A phenylalanine on a loop, next to a run of strand rich in acidic side chains, was the most distinctive residue of this site. The target was the small ribosomal subunit protein eS24 from a Candidatus Diapherotrites archaeon, and the binder was a nanobody of 117 residues. Every structure and binding outcome here came from a model, and none was measured.

Target sequence: MNMELEIEGRHKNMLLHREEINFEILNVKKTPSRAEVRAKIAGSLGVNEELVMVDEIDHEFGSTRIVGFAKKYDSVEDLKRIESTHMRKRHGEQIEEKKKDEEKK

Starting nanobody: EVQLVESGGGLVQPGGSLRLSCAASGGTSDNSSMGWFRQAPGKEREFVAAIRLRFQSPAYADSVKGRFTISADNSKNTAYLQMNSLKPEDTAVYYCAKKAFRGSPDWGQGTLVTVSS

Residues are numbered sequentially along each chain, without an antibody numbering scheme, and all mutations were in the binder.

That phenylalanine, the target's Phe61, lay against the binder's Ser33, Phe37, Ala50, Ala97, Lys99 and Pro105. In CDR1, Ser33 also hydrogen-bonded to the target's Glu60. In CDR2, Arg52 formed a salt bridge with target Glu8, and Phe55 rested nearby. In CDR3, Lys99 paired with target Asp58, while Phe101 lay across two target strands. This design was the first running best.

## Trial 1: positions 51 and 55

I51L+F55N rendered the binder less potent in the prediction. Phe55 had covered the target's Glu8, Gly9 and Asn22, whereas Ile51 only grazed the target. The variant had no reliable pose, so its contacts were unknown. Replacing a broad ring with a small amide was a plausible cause.

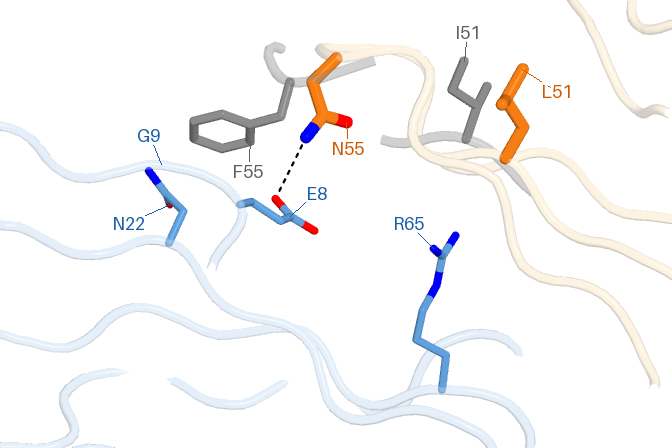
F55N+I51L near target Glu8, Gly9, Asn22 and Arg65, with old side chains gray, new ones orange and target residues blue. Only one of the repeated predictions is pictured each time, with dashes for its possible hydrogen bonds; the description keeps to bonds found in a majority of the models.

## Trial 2: positions 57 and 59

For S57A+A59L, the predicted binding outlook was strongly positive. Ala57 gave up serine's hydrogen bond to target Glu8 but kept the packing there and the backbone bond to target Arg65. Leu59 reached target Thr64 as well as Arg65, probably burying more nonpolar surface. Elsewhere, binder Asn31 gained a hydrogen bond to target Asn22, and binder Arg52 settled against Arg65. This variant became the running best.

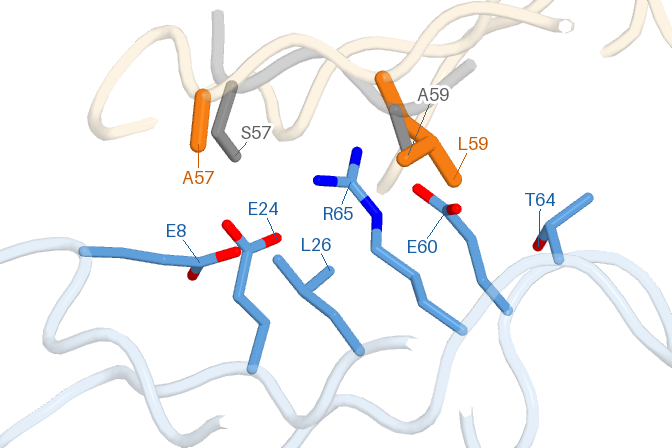
S57A+A59L beside target Glu8, Thr64 and Arg65.

## Trial 3: positions 31 and 55

The computed outcome of N31S+F55V was a less stable complex. Ser31 lost asparagine's hydrogen bond to target Asn22, and Val55 no longer covered target Gly9. Binder Arg52 exchanged its Arg65 contact for bonds to the target's Asn22 and Phe23 backbone, which apparently did not compensate. Glycine leaves a flat patch on a strand, which a ring may cover better than valine.

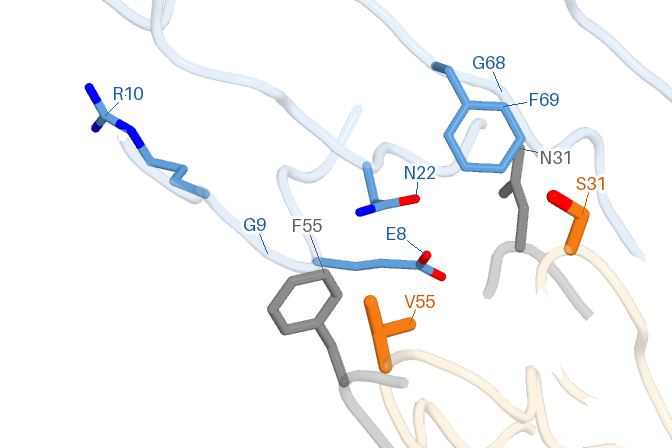
F55V+N31S with target Glu8, Gly9, Asn22 and Phe69.

## Trial 4: positions 55 and 100

F55Y+A100E yielded a binder predicted to grip the target more firmly than the running best. Tyr55 covered the same target residues as phenylalanine, Glu8, Gly9 and Asn22, and Glu100, like alanine, hardly met target Asp58. The contacts did not explain the gain. Both mutations were carried forward in the new running best.

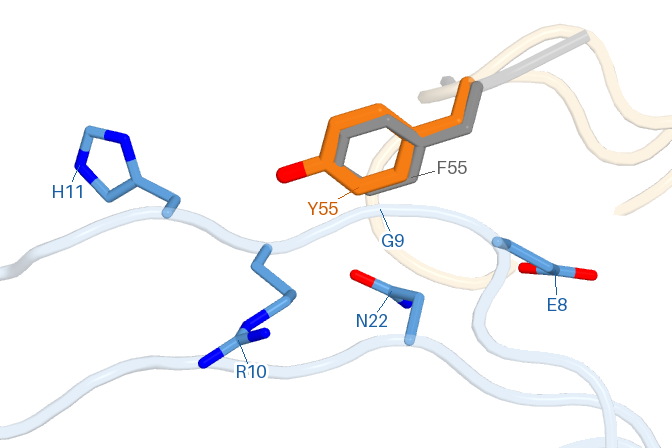
F55Y among target Glu8, Gly9, Arg10, His11 and Asn22.

## Trial 5: positions 50, 51 and 58

A50S+I51S+P58T was flagged for a possible large loss of predicted affinity. Ala50 had packed against the target's Phe61, while Ile51 and Pro58 were marginal to the interface. No dependable pose emerged. A hydroxyl beside Phe61 may have been unwelcome, or the mutations may have loosened CDR2.

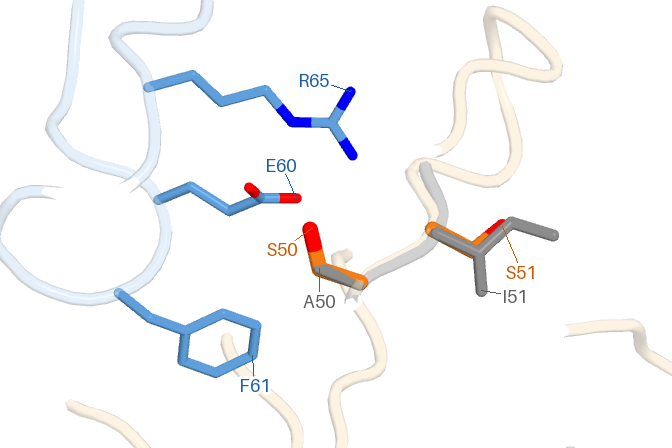
A50S+I51S laid onto the earlier pose, near target Glu60, Phe61 and Arg65.

## Trial 6: positions 33 and 100

S33A+E100L made the binder much less potent in the model. Ala33 still touched the target's Glu60 and Phe61 but lacked the hydroxyl that had bonded to Glu60. Leu100 remained peripheral. Binder Lys99 also lost a hydrogen bond to the backbone of target His59. Weaker polar anchoring around the Phe61 loop was a likely explanation, although neither mutation was tested alone.

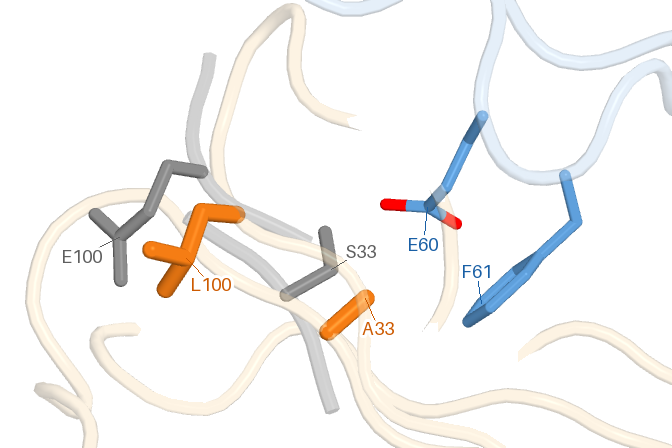
S33A+E100L with target Glu60 and Phe61.

## Trial 7: positions 99 and 102

The modelled binding outlook for K99R+R102K was strongly negative. Both salt bridges survived, from position 99 to target Asp58 and from 102 to target Glu56. However, Arg99 lost lysine's bond to the target's His59 backbone and its packing on Glu60, and Lys102 lost arginine's bond to the target's Ile57 backbone. Conserving charge was not enough, probably because side-chain shape determined which backbone atoms were within reach.

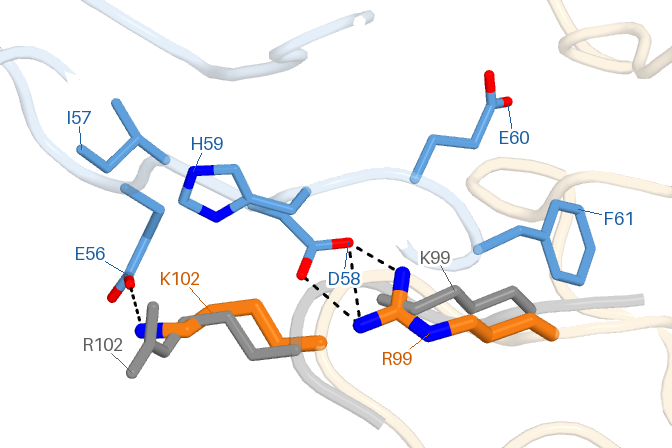
K99R+R102K along the target stretch from Glu56 to Phe61.

## Trial 8: positions 33 and 55

S33Y+Y55H was predicted to destabilize the complex greatly. Ser33 had fitted against the target's Glu60 and Phe61, and Tyr55 against its Glu8, Gly9 and Asn22. The variant could not be placed with confidence. Tyrosine may have crowded the space at 33, while histidine offered a smaller, more polar ring at 55.

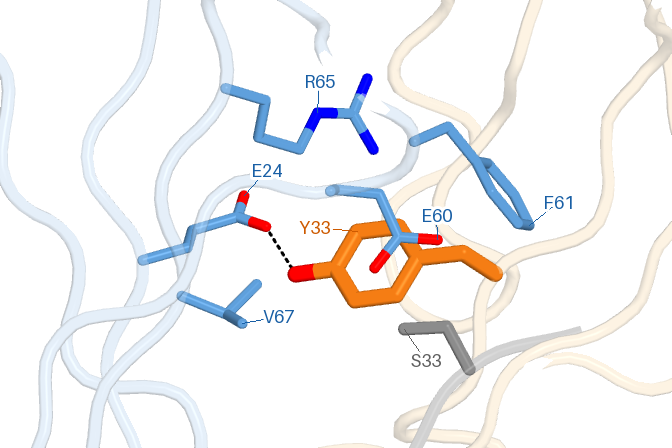
S33Y near target Glu60, Phe61, Arg65 and Val67.

## Trial 9: positions 31 and 33

N31E+S33N gave a binder expected to grip far less firmly than the running best. It replaced two hydrogen-bonding residues, Asn31 at target Asn22 and Ser33 at target Glu60, and its pose was uncertain. Asparagine can donate a hydrogen bond but may have been too long at 33, and Glu31 brought negative charge toward an already acidic site.

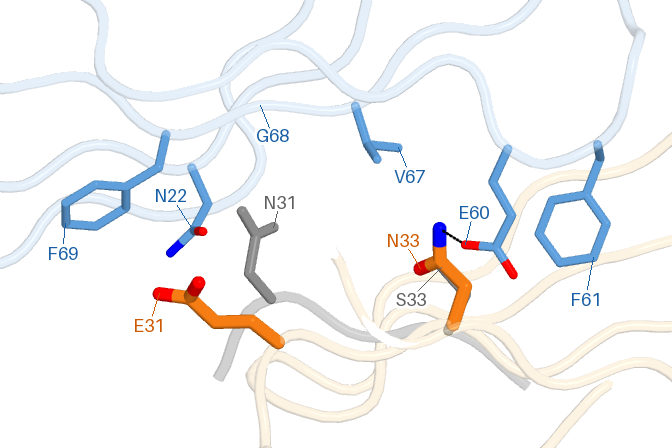
S33N+N31E with target Asn22, Glu60, Phe61 and Phe69.

## Trial 10: positions 35, 54 and 59

The flag on G35N+R54L+L59Y was a possible steep drop in computed affinity. Tyr59 added contacts with the target's Leu26, Asn27 and Ser63, and Leu54 stayed marginal. Asn35 pressed on target Phe61, which glycine had only brushed, while binder Ser33 lost its packing on Glu60 and Phe61. Extra contacts at the edge may have counted for less than a disturbed fit around Phe61.

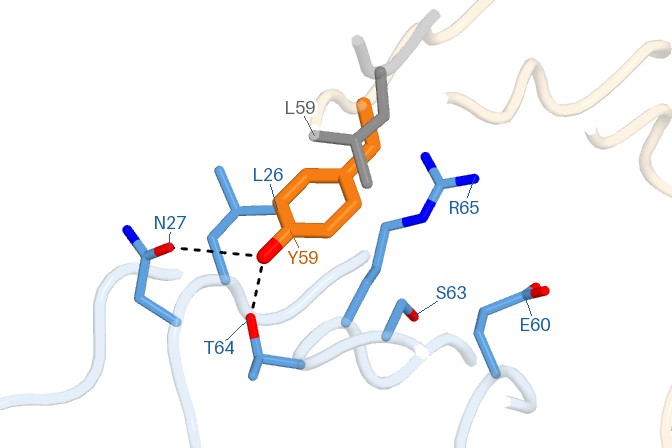
L59Y with target Leu26, Asn27, Ser63, Thr64 and Arg65.

## Trial 11: positions 31, 57 and 102

N31H+A57I+R102L rendered the binder more potent in the prediction. His31 traded the bond to target Asn22 for packing on target Phe69. Ile57 kept alanine's contacts with a larger nonpolar side chain. Leu102 gave up the salt bridge to target Glu56 and the bond to the target's Ile57 backbone, but packed on Glu56 and Asp58 and kept its backbone bond to Asp58. Nonpolar packing seemed to outweigh the lost polar bonds, though no single mutation could be credited. All three entered the running best.

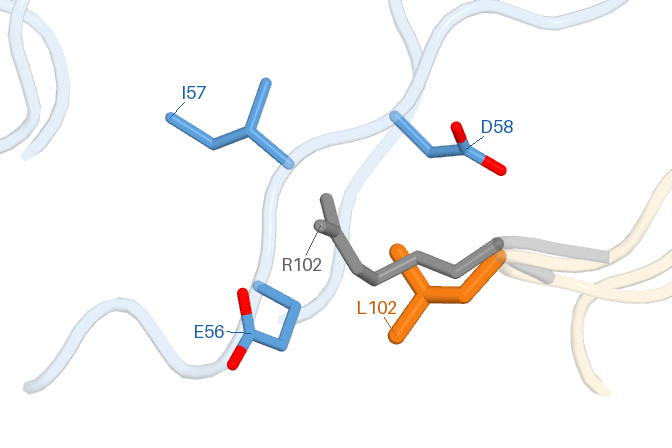
R102L beside target Glu56, Ile57 and Asp58.

## Trial 12: positions 52, 99 and 103

For R52Y+K99T+G103L, the computed outlook for binding was very poor. The mutations removed the salt bridges from Arg52 to target Glu8 and from Lys99 to target Asp58, while Gly103 had made little contact. No trustworthy pose remained. Losing two positive charges that faced acidic partners was the simplest explanation.

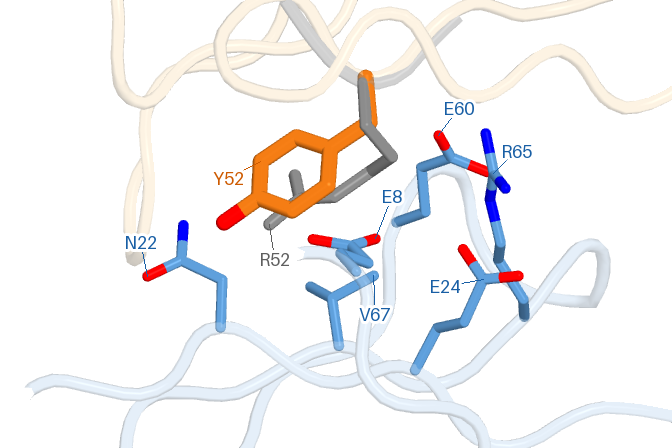
R52Y laid onto the earlier pose, near target Glu8, Arg65 and Val67.

## Trial 13: positions 34 and 99

The modelled outcome of M34K+K99N was a much less stable complex. The nanobody adopted a different pose, with Asn99 against target Asn13 and Lys34 just brushing target Leu15. Neutral asparagine could not reproduce lysine's salt bridge to target Asp58. Position 34 usually points into a nanobody's core, so a charge there may also have disturbed the fold.

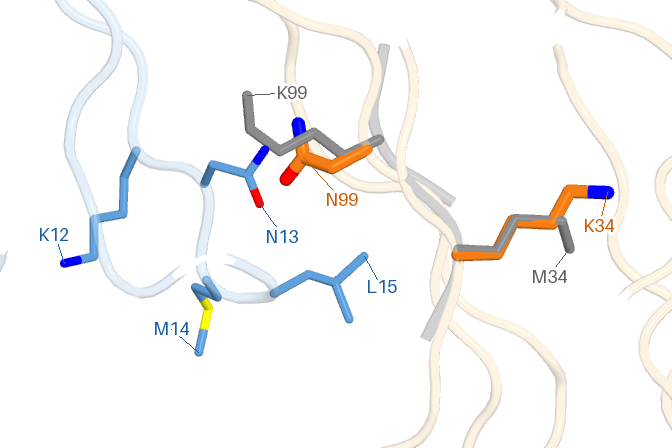
K99N+M34K near target Lys12, Asn13, Met14 and Leu15, with the old binder laid onto the new pose.

## Trial 14: positions 57 and 59

I57T+L59A yielded a binder predicted to hold the target less firmly than the running best. Thr57 gained a hydrogen bond to target Glu8 but lost the backbone bond to target Arg65, and Ala59 no longer reached target Thr64. Binder Arg52 and Lys99 also lost contacts. Read with trial 2, this suggested that packing here was worth more than a hydroxyl directed at Glu8.

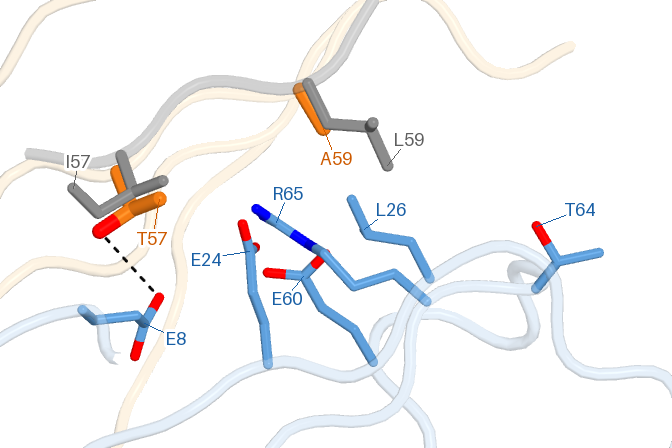
I57T+L59A beside target Glu8, Thr64 and Arg65.

## Trial 15: positions 101 and 102

F101Y+L102V was flagged for a possible major loss of modelled affinity. Phe101 had lain on the target's Glu56, Asp58, Val67 and Gly68, with Leu102 alongside, and the variant found no convincing pose. The added hydroxyl may have lacked room, or valine's branching may have strained the backbone that bonded to Asp58.

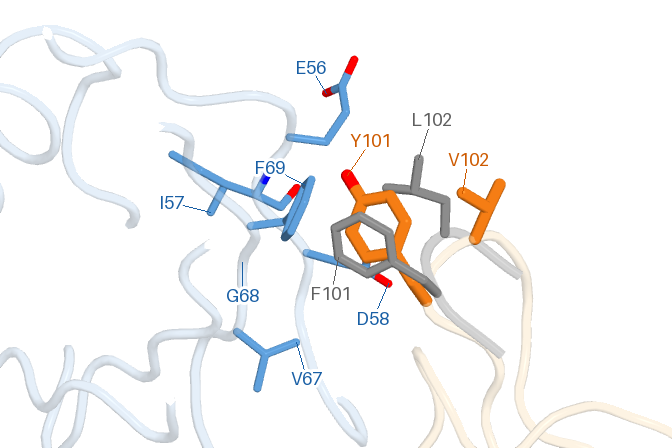
F101Y+L102V laid onto the earlier pose, over target Glu56, Asp58, Val67 and Gly68.

## Trial 16: positions 52 and 101

R52I+F101H left the binder far less potent in the prediction. Isoleucine could not replace Arg52's salt bridge to target Glu8, and histidine offered less nonpolar surface than Phe101 to target Val67 and Gly68. Either could have mattered, and the pose was too uncertain to tell.

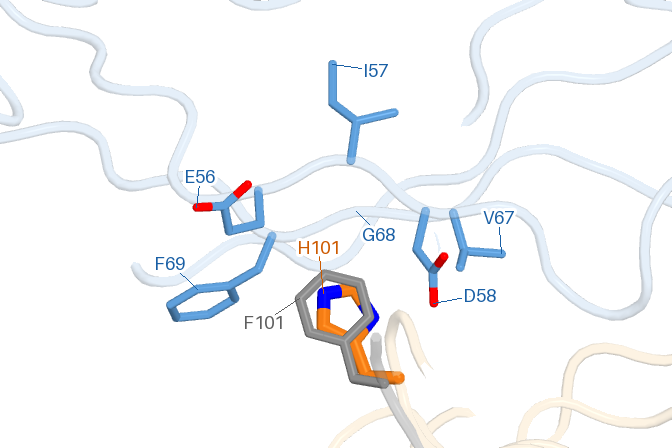
F101H laid onto the earlier pose, over target Glu56, Asp58, Val67 and Gly68.

## Trial 17: positions 33 and 55

The predicted binding outlook for S33V+Y55A was sharply negative. Valine lacked the hydroxyl that had bonded to target Glu60, and alanine lacked the ring that had covered target Gly9. The model settled on no reliable pose, perhaps because two separate anchors were removed together.

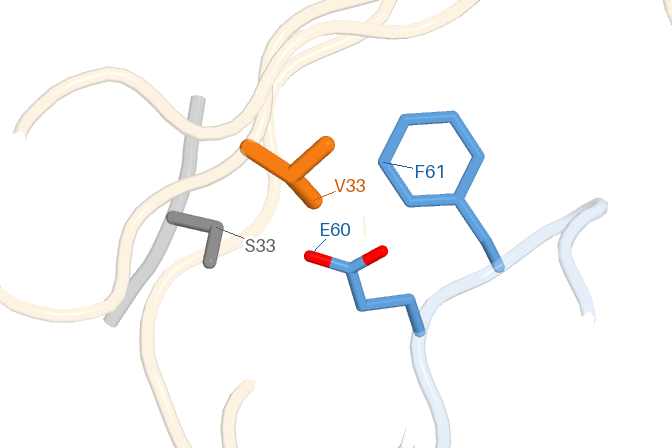
S33V next to target Glu60 and Phe61.

## Trial 18: positions 55 and 57

Y55F+I57F was computed to destabilize the complex. Phe55 kept tyrosine's contacts, and Phe57 kept isoleucine's while adding target Glu24, so the contacts offered no clear reason. The result was consistent with a preference for tyrosine at 55, as in trial 4, but a ring at 57 might equally have fitted poorly between two glutamates.

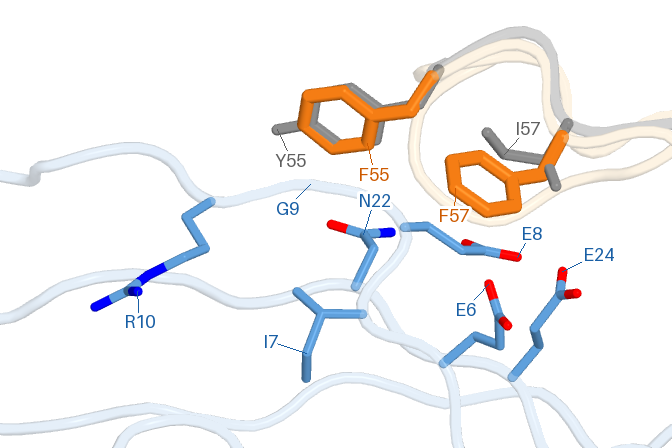
Y55F+I57F with target Glu8, Gly9, Asn22 and Glu24.

## Trial 19: positions 55 and 58

Y55G+P58L produced a binder expected to grip much less firmly than the running best, and its pose could not be established. Glycine removed the side chain that had rested on the target's Glu8, Gly9 and Asn22. Pro58 had scarcely touched the target, but its rigidity may have helped to shape CDR2.

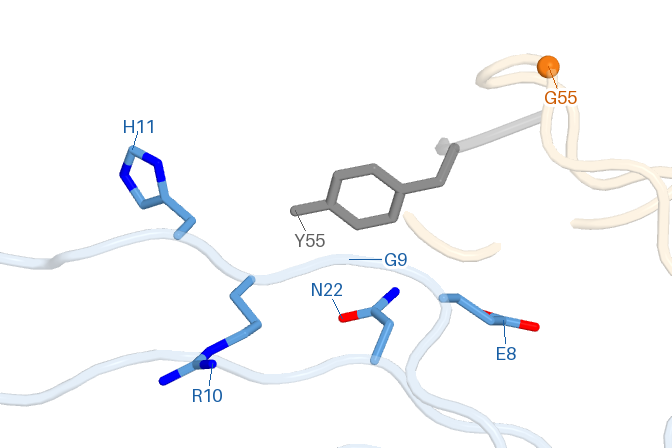
Y55G laid onto the earlier pose, near target Glu8, Gly9 and Asn22.

## What the predictions favored

The best design overall came from trial 11 and differed from the start by N31H+F55Y+S57I+A59L+A100E+R102L. It was predicted to bind far better than the starting nanobody, and its interface was modelled with confidence.

Final nanobody: EVQLVESGGGLVQPGGSLRLSCAASGGTSDHSSMGWFRQAPGKEREFVAAIRLRYQIPLYADSVKGRFTISADNSKNTAYLQMNSLKPEDTAVYYCAKKEFLGSPDWGQGTLVTVSS

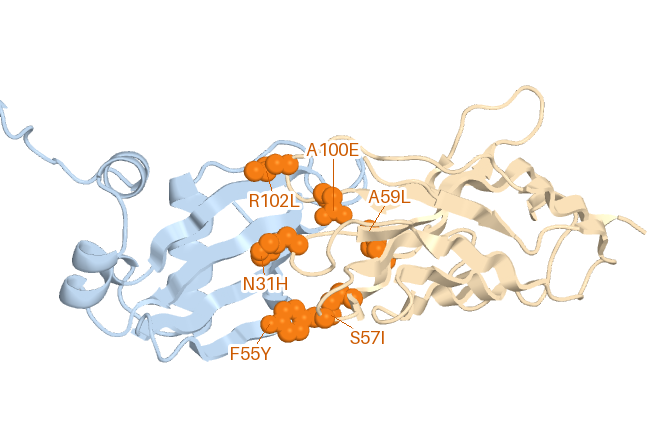
The whole final complex, with the target pale blue, the binder pale orange and side chains that differ from the start as orange spheres.

Because mutations always came in groups, the preferences at individual positions were inferences. Around the target's Phe61, the predictions favored the original pocket, including the binder's small Ser33, Gly35 and Ala50, with the serine hydroxyl bonded to target Glu60. They favored positive charges at binder Arg52 and Lys99, facing target Glu8 and Asp58. Every variant that replaced Ser33, Arg52 or Lys99 fared far worse, even with arginine at 99.

They also favored six-membered rings over the target's strand glycines, with binder Tyr55 on Gly9 and Phe101 on Gly68. Toward the edges, the best design packed binder Ile57 on target Glu8, Leu59 on Thr64 and Arg65, Leu102 on Glu56 and Asp58, and His31 on Phe69, so an acidic neighbour did not always call for a polar partner.

The changes to avoid, on these predictions, were crowding the pocket around Phe61, removing either central salt bridge, shrinking the ring at 55 or making the one at 101 more polar, and giving up packing at 57 and 59 for an extra hydrogen bond.